# Side-chain replacements in a minibinder against a bacterial aldolase

The starting design is an 84-residue minibinder that lays a β-strand along its target, bacterial 4-hydroxy-4-methyl-2-oxoglutarate aldolase. All structures and binding changes here come from computation, and none has been measured.

Target sequence: MTARTALQFSTCDFCDTYKSNEAEHFRVLPPVFKDYGRHLKFAGQVMTVKCYEDNSLVKKAVESAGAGRVLVVDGAGSLRRALLGGNLAAAAERNGWAGIVINGCVRDAAELAVTALGIRALALHPMPTLRADQGQQGVAVFIQGVCVRPGDWLYADADGMVVCAEALHVS

Starting binder sequence: DKRFARAALSYAKRVIKKELGKDFFVNNAEYFKEGGKDFIEVLVTAKNEDGELELFRFIIEVDITYDKDGNAKFKTIKLKKKKL

Folding the sequences together gives this model.
């Protein structure tokens, strides 16, 4: 398959720029997420889901129009079940999501790797969740101790992920 | 090569700005070669007249030449735009 070269931003450059600023809205996510998707770098405005071992709202979100947003899923860090697999990742790609960041697990690694969006999660797990229509969307979440809100902007690359209350200059 | 990546993105953003005629946010941008041709693919978010976000995919087939200092120069061969 064709090799692709990422052309945009560096989270390290953002951190260099903002390390001395008093802006309280720039945050770095802890370095515990692994990259599972095809896009090496991605960015977008955040939409949130909070849930516990129930991917009903993840499904609802990825089946709706993404409009270039990044879905941030707070699965409470559970390592017992996967919140996202190949079918839902394909739906997110079809519906125009730029990426999905999961405080929890994913599955179908080979399918995720060829899906044209950013996918970050704590780990792989082969067991899916049940669906009992539990959770909340559009609320502030805590991703490994870092607050992430709907309307924040997330940037991801090989060195990590940063979140800011305002869009940073991409370029 | 950071110089190439910067030049390619800068060029693509100028092409897209002309095509859209408004401000946009770059969600993802990649360069690739396929079938002996060079392409820049960019996903961008822009607001419509109602203030709602829309996602566009631009695929720009480019001709690449290099100046005496090794800097890449781009010319658009073909431009495809799709609202996603």
């Amino acid at each position: 398959m064709t090799a692709r070269t990422a052309l945009q931003f560096s989270t390290c450059d953002f951190c260099d720029t903002y390390k001395s600023n008093e802006a309280e809205h720039f945050r770095v996510l802890p370095p515990v997420f692994k990259d599972y998707g095809r896009h090496l770098k991605f960015a977008g405005q955040v939409m949130t889901v909070k849930c516990y071992e129930d991917n009903s709202l993840v499904k609802k979100a990825v089946e709706s129009a993404g409009a270039g947003r990044v879905l941030v899923v707070d699965g409470a860090g559970s390592l017992r079940r996967a919140l996202l697999g190949g079918n839902l990742a394909a739906a997110a790609e079809r519906n125009g999501w730029a990426g999905i960041v999961i405080n929890g697990c994913v599955r179908d690694a080979a399918e995720l790797a060829v899906t044209a969006l950013g996918i970050r999660a704590l780990a792989l797990h082969p067991m899916p969740t049940l669906r009992a229509d539990q959770g909340q969307q559009g609320v502030a979440v805590f991703i490994q101790g870092v607050c992430v809100r709907p309307g924040d902007w997330l940037y991801a690359d090989a060195d990590g992920m940063v979140v800011c209350a305002e869009a940073l200059h991409v370029s | 090569d950071k110089r190439f990546a910067r030049a390619a993105l800068s060029y693509a953003k100028r092409v897209i700005k002309k095509e859209l005629g408004k401000d946009f946010f770059v969600n993802n941008a990649e360069y690739f070669k396929e079938g002996g041709k060079d392409f820049i693919e960019v996903l961008v978010t822009a607001k419509n007249e109602d203030g709602e976000l829309e996602l566009f995919r631009f695929i720009i087939e480019v001709d690449i030449t290099y100046d005496k200092d090794g800097n890449a120069k781009f010319k658009t061969i073909k431009l495809k735009k799709k609202k996603l």

In the binder's first strand, Asn27, Ala29 and Tyr31 form backbone hydrogen bonds with target Ala43, Leu7 and Thr5, respectively. Ala5, Ala8 and Leu9 of the binder's helix gather around target Leu7, while binder Phe25 rests on a patch that includes target Ala43 and Trp153. Binder Glu30 and Glu41 form salt bridges with target Arg4, and binder Leu55 covers the target loops at Ala67, Gly68 and Gly96.

Each mutant is built from and compared with the reference, the best design so far.

## Leu53Ile + Leu55Met

Leu53Ile + Leu55Met is predicted to improve binding greatly. Binder Leu53 only grazes target Gln45 and Ala67, whereas isoleucine settles against Ala67. Binder Met55 keeps target Gly68 and Gly96 and trades Ala67 for Ala98, perhaps because its flexible, unbranched chain follows these small loop residues better. Binder Val26 also gains contact with target Gln8. The replacements cannot be credited separately, and both enter the new reference.

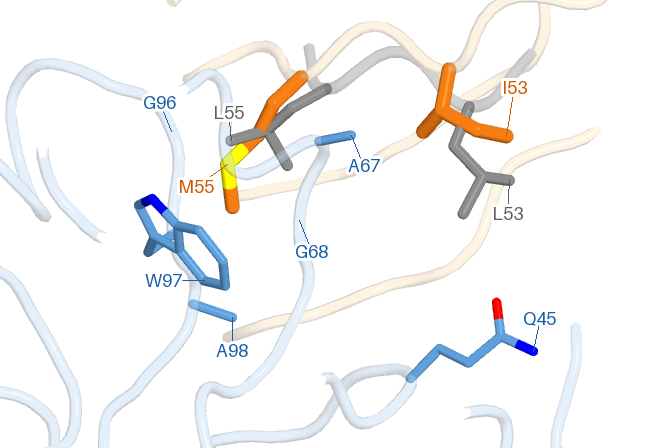
Leu55Met and Leu53Ile near target Ala67, Gly68, Gly96 and Ala98, with old side chains gray, new ones orange and target residues blue. Each close-up shows one of several predicted models, with close polar atoms joined by dashes; the text goes by what most predictions agree on, which may be fewer bonds.

## Phe25Met + Ala29Met + Glu30Arg + Met55Val

With Phe25Met + Ala29Met + Glu30Arg + Met55Val, the design is far less likely to bind, by the model. No reliable complex emerges, so only the old contacts offer clues. Arginine puts a positive charge where binder Glu30 pairs with target Arg4, and methionine may crowd target Leu7 and Gln8 where binder Ala29 fits. The reference stands.

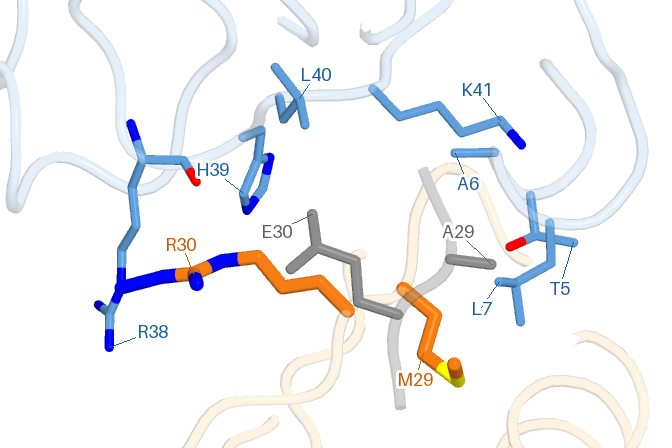
Glu30Arg and Ala29Met beside target Thr5, Leu7, Arg38 and Leu40.

## Lys2Tyr + Glu30Ala + Leu43Arg + Arg57Lys

Lys2Tyr + Glu30Ala + Leu43Arg + Arg57Lys is predicted to impair binding severely and is set aside. The salt bridges from binder Glu30 to target Arg4 and from binder Arg57 to target Glu93 disappear, as do backbone hydrogen bonds to target Gln8. Binder Arg43 adds a hydrogen bond to target His39, while binder Tyr2 finds no lasting partner. Lost charge pairing is a plausible cause.

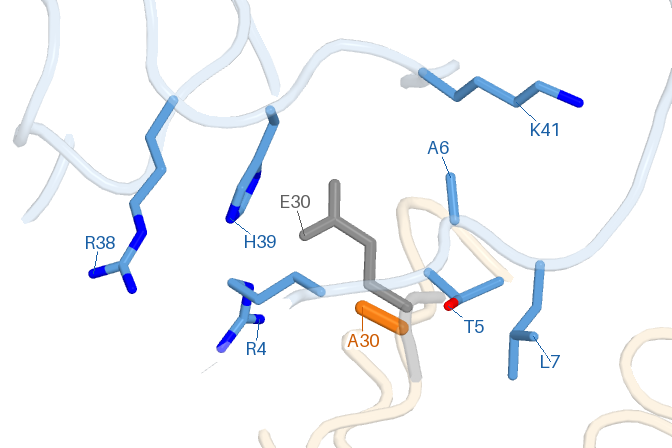
Glu30Ala with target Arg4, Thr5, Ala6 and Leu7.

## Phe25Ile + Asn27Ile + Asn28Ser + Phe32Tyr

The model finds Phe25Ile + Asn27Ile + Asn28Ser + Phe32Tyr much less likely to bind and cannot place it reliably. In the reference, which stays, binder Asn27 and Asn28 use their side chains to hydrogen-bond with the target backbone. Isoleucine cannot do that, and serine may not reach. Removing the aromatic ring beside target Trp153 could add to the cost.

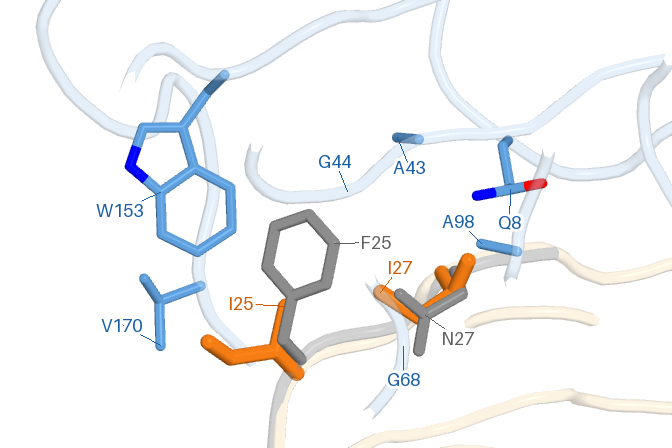
Phe25Ile and Asn27Ile laid onto the reference pose, near target Ala43, Gly68 and Trp153.

## Phe32Trp + Leu43Phe

Phe32Trp + Leu43Phe leaves predicted binding essentially unchanged. Binder Trp32 still lies against target Arg4 and now reaches Thr2, while binder Phe43 meets target His39 as leucine does. Both sites seem to accept more bulk without clear benefit, so the reference is retained.

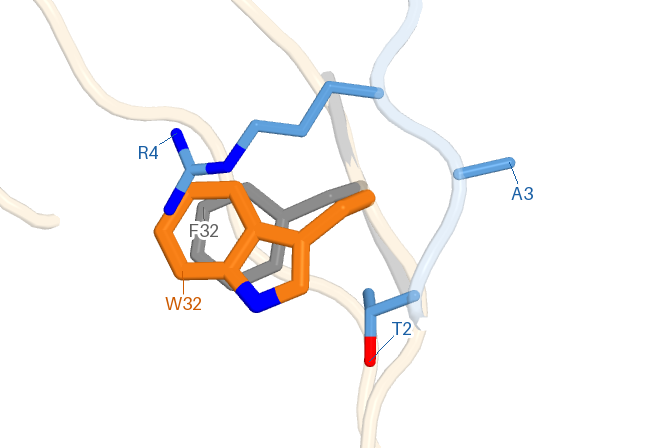
Phe32Trp next to target Thr2, Ala3 and Arg4.

## Asn27Ser + Phe32Trp + Leu43Phe + Thr45Ser

Asn27Ser + Phe32Trp + Leu43Phe + Thr45Ser is predicted to improve binding, and all four replacements carry forward. Binder Ser27 gives up asparagine's side-chain hydrogen bonds to target Ala43 and Gly68, but its backbone still pairs with Ala43 and now bonds to target Gln8, taking over from binder Val26. Binder Met55 gains contact with target Trp97. Binder position 45 only skims the target with either residue.

Because the aromatic pair alone is neutral, the gain probably involves one or both serines. A smaller residue at position 27 may let the strand settle more comfortably.

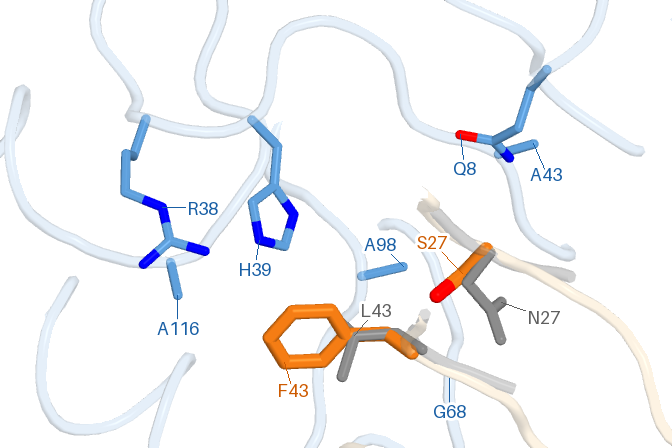
Asn27Ser and Leu43Phe among target Gln8, His39, Ala43 and Gly68.

## Lys2Leu + Phe25Val + Ile53Val + Arg57Lys

By the model, Lys2Leu + Phe25Val + Ile53Val + Arg57Lys is far less likely to bind. It has no dependable placement and is dropped. The valines shorten binder side chains that touch target Trp153 and Ala67, so lost packing is a reasonable guess, although the other replacements may contribute.

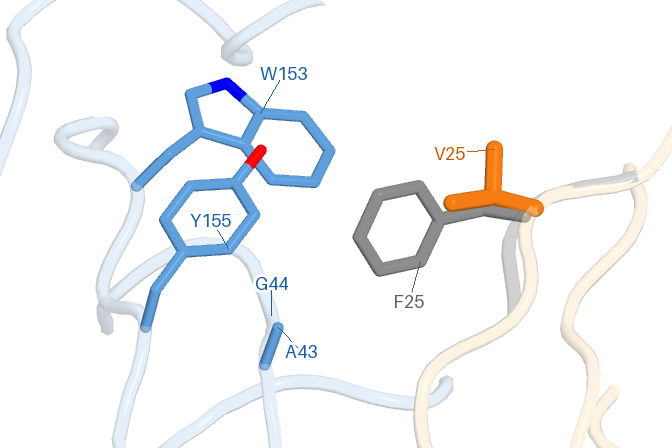
Phe25Val overlaid on the reference pose, with target Ala43, Gly44, Trp153 and Tyr155.

## Phe25Ile + Ser27Gln + Phe43Leu + Met55Thr

Phe25Ile + Ser27Gln + Phe43Leu + Met55Thr is predicted to impair binding sharply and is not kept. Its contacts are uncertain. Binder Leu43 is tolerated in earlier references, which shifts suspicion to the others. Glutamine may be too long for position 27, and threonine too short to follow Met55 to target Trp97 and Ala98.

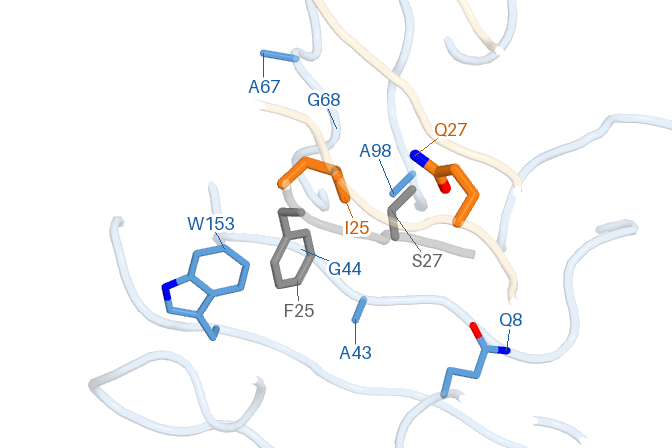
Ser27Gln and Phe25Ile near target Gln8, Ala43, Gly68 and Trp153.

## Glu41Leu + Arg57His

Glu41Leu + Arg57His makes the design much less likely to bind, by the model, which finds no convincing complex. In the reference, binder Glu41 bridges to target Arg4 and Arg38, while binder Arg57 sits close to the like-charged Arg38. Histidine might ease that repulsion, but losing the carboxylate probably outweighs any relief. Neither replacement is adopted.

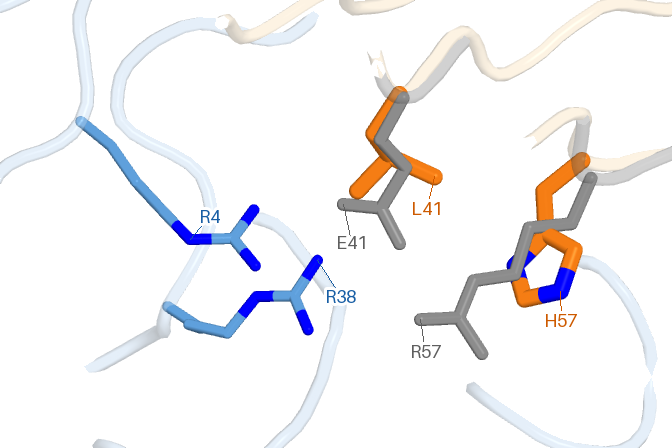
Glu41Leu and Arg57His laid onto the reference pose, beside target Arg4 and Arg38.

## Ala8Ser + Glu30Pro + Met55Arg + Leu84Ile

Ala8Ser + Glu30Pro + Met55Arg + Leu84Ile is predicted to impair binding heavily, leaving the reference in place. The mutant's position is unresolved, but chemistry suggests several causes. Proline removes the salt bridge to target Arg4 and may distort the binder's strand. Arginine brings charge to the site by target Trp97, and serine puts a hydroxyl against hydrophobic target Leu7.

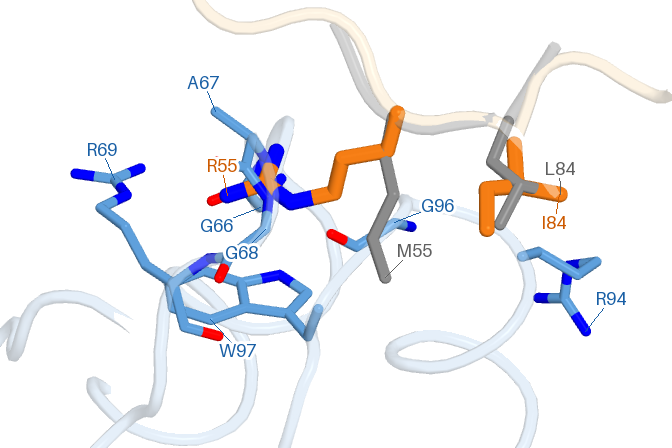
Met55Arg and Leu84Ile overlaid on the reference pose, near target Gly68, Gly96 and Trp97.

## Tyr11His + Phe25Ile + Ser27Gln + Trp32Phe

The model rates Tyr11His + Phe25Ile + Ser27Gln + Trp32Phe far less likely to bind, and it is discarded without a trustworthy structure. Binder Tyr11 has no persistent target contact, and Phe32 serves in earlier references. The likelier causes are Phe25Ile and Ser27Gln, which again alter the binder around target Ala43.

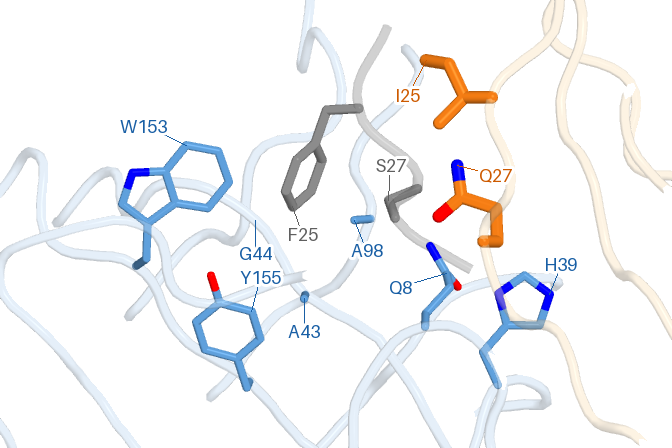
Ser27Gln and Phe25Ile with target Gln8, Ala43, Trp153 and Tyr155.

## Ser27Asn + Glu41Asp

Ser27Asn + Glu41Asp is predicted to impair binding, so the reference holds. Binder Asn27 recovers its hydrogen bonds to the target backbone, but binder Met55 loses target Trp97. Binder Asp41, one carbon shorter than glutamate, keeps target Arg4 and loses Arg38. Either replacement could be responsible, and extra hydrogen bonds evidently do not guarantee a better prediction.

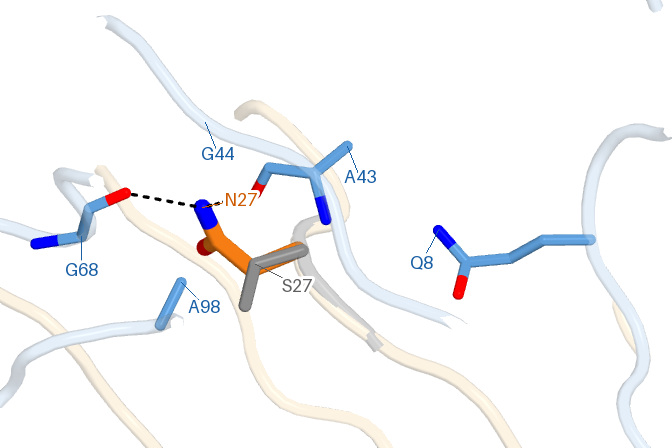
Ser27Asn among target Gln8, Ala43, Gly68 and Ala98.

## Ser27Gln + Trp32Phe

With Ser27Gln + Trp32Phe, the design is much less likely to bind, by the model. It yields no reliable complex and is dropped. Since binder Phe32 lies against target Arg4 in earlier references, glutamine is the stronger suspect. Its length may disrupt the backbone pairing with target Ala43. This also weakens the case against Phe25Ile in the mutants that share Gln27.

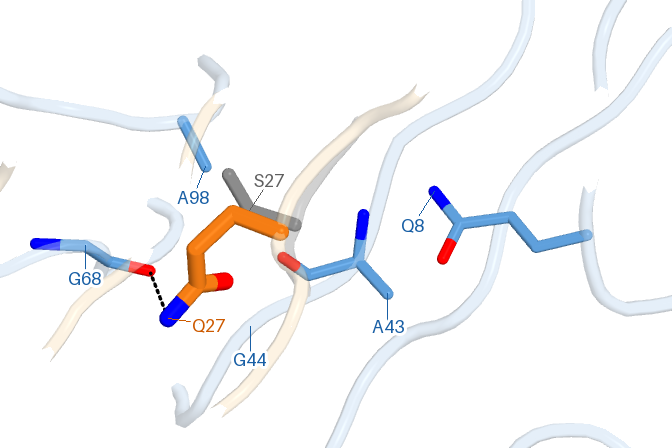
Ser27Gln beside target Gln8, Ala43, Gly44 and Gly68.

## Lys2Glu + Ala8Lys + Ser27Gly + Phe43Tyr

Lys2Glu + Ala8Lys + Ser27Gly + Phe43Tyr is predicted to impair binding greatly and is not carried forward. Its new contacts cannot be read with confidence. Lysine puts a long, charged chain where binder Ala8 meets target Leu7, and glycine may loosen the strand, so smallness alone may not suffice at position 27.

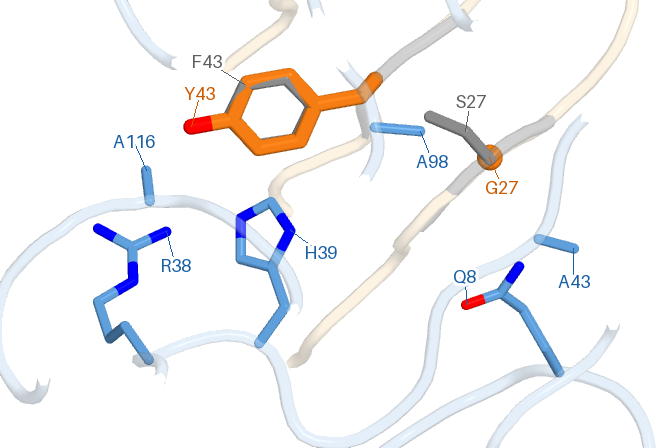
Ser27Gly and Phe43Tyr laid onto the reference pose, near target Gln8, His39 and Ala43.

## Ala5Ile + Ser27Ile + Asn28Tyr + Glu30Ala

Ala5Ile + Ser27Ile + Asn28Tyr + Glu30Ala is far less likely to bind, by the model, and has no settled placement. The larger side chains could crowd target Leu7, Ala43 and His39, while alanine again removes a salt bridge to target Arg4. The reference is unchanged.

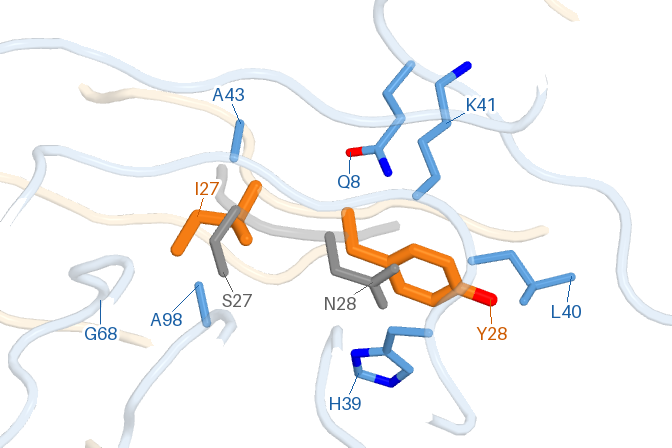
Ser27Ile and Asn28Tyr with target Gln8, His39, Lys41 and Ala43.

## Trp32Asp + Ser45Thr

Trp32Asp + Ser45Thr is predicted to impair binding severely, gives no credible complex and is set aside. Binder Thr45 is tolerated in earlier references, which points toward aspartate. An acid near target Arg4 might seem attractive, but this position appears to need a broad ring lying against the arginine.

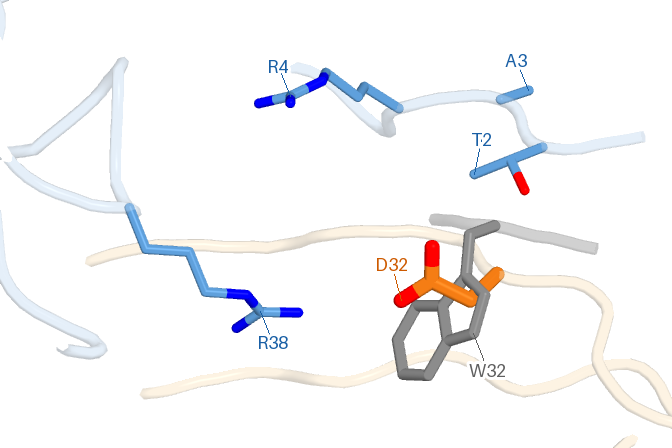
Trp32Asp near target Thr2, Ala3, Arg4 and Arg38.

## The final design

The best design is Asn27Ser + Phe32Trp + Leu43Phe + Thr45Ser, built on Leu53Ile + Leu55Met. By the model, it is far more likely to bind than the starting design, and its interface is confidently predicted.

Final binder sequence: DKRFARAALSYAKRVIKKELGKDFFVSNAEYWKEGGKDFIEVFVSAKNEDGEIEMFRFIIEVDITYDKDGNAKFKTIKLKKKKL

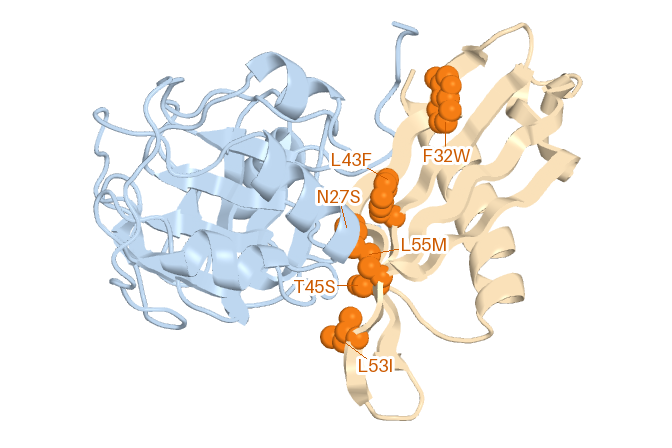
The whole final complex, with the target pale blue, the binder pale orange and the side chains that differ from the start as orange spheres.

## What this target wants from a binder

The predictions favor a strand whose backbone, at binder positions 27, 29 and 31, pairs with target Ala43, Leu7 and Thr5. Side-chain preferences are inferred, since every mutant combines replacements. Serine looks best at binder position 27, with asparagine tolerated. The favored designs keep alanine at 5, 8 and 29 around target Leu7, and asparagine at 28 beside target His39.

Around that strand, they favor binder glutamates at 30 and 41 facing the target's arginines, and an aromatic ring at 32 against target Arg4. Further packing comes from binder Phe25 on target Trp153, binder Ile53 on target Ala67, and binder Met55 across the target's Gly68 and Gly96 loops. Binder position 43 accepts leucine or phenylalanine.

The predictions disfavor combinations that remove or shorten those glutamates, strip the rings from positions 25 or 32, put glutamine or isoleucine at 27, bring charge into the nonpolar contacts, or introduce proline or glycine into the pairing strand.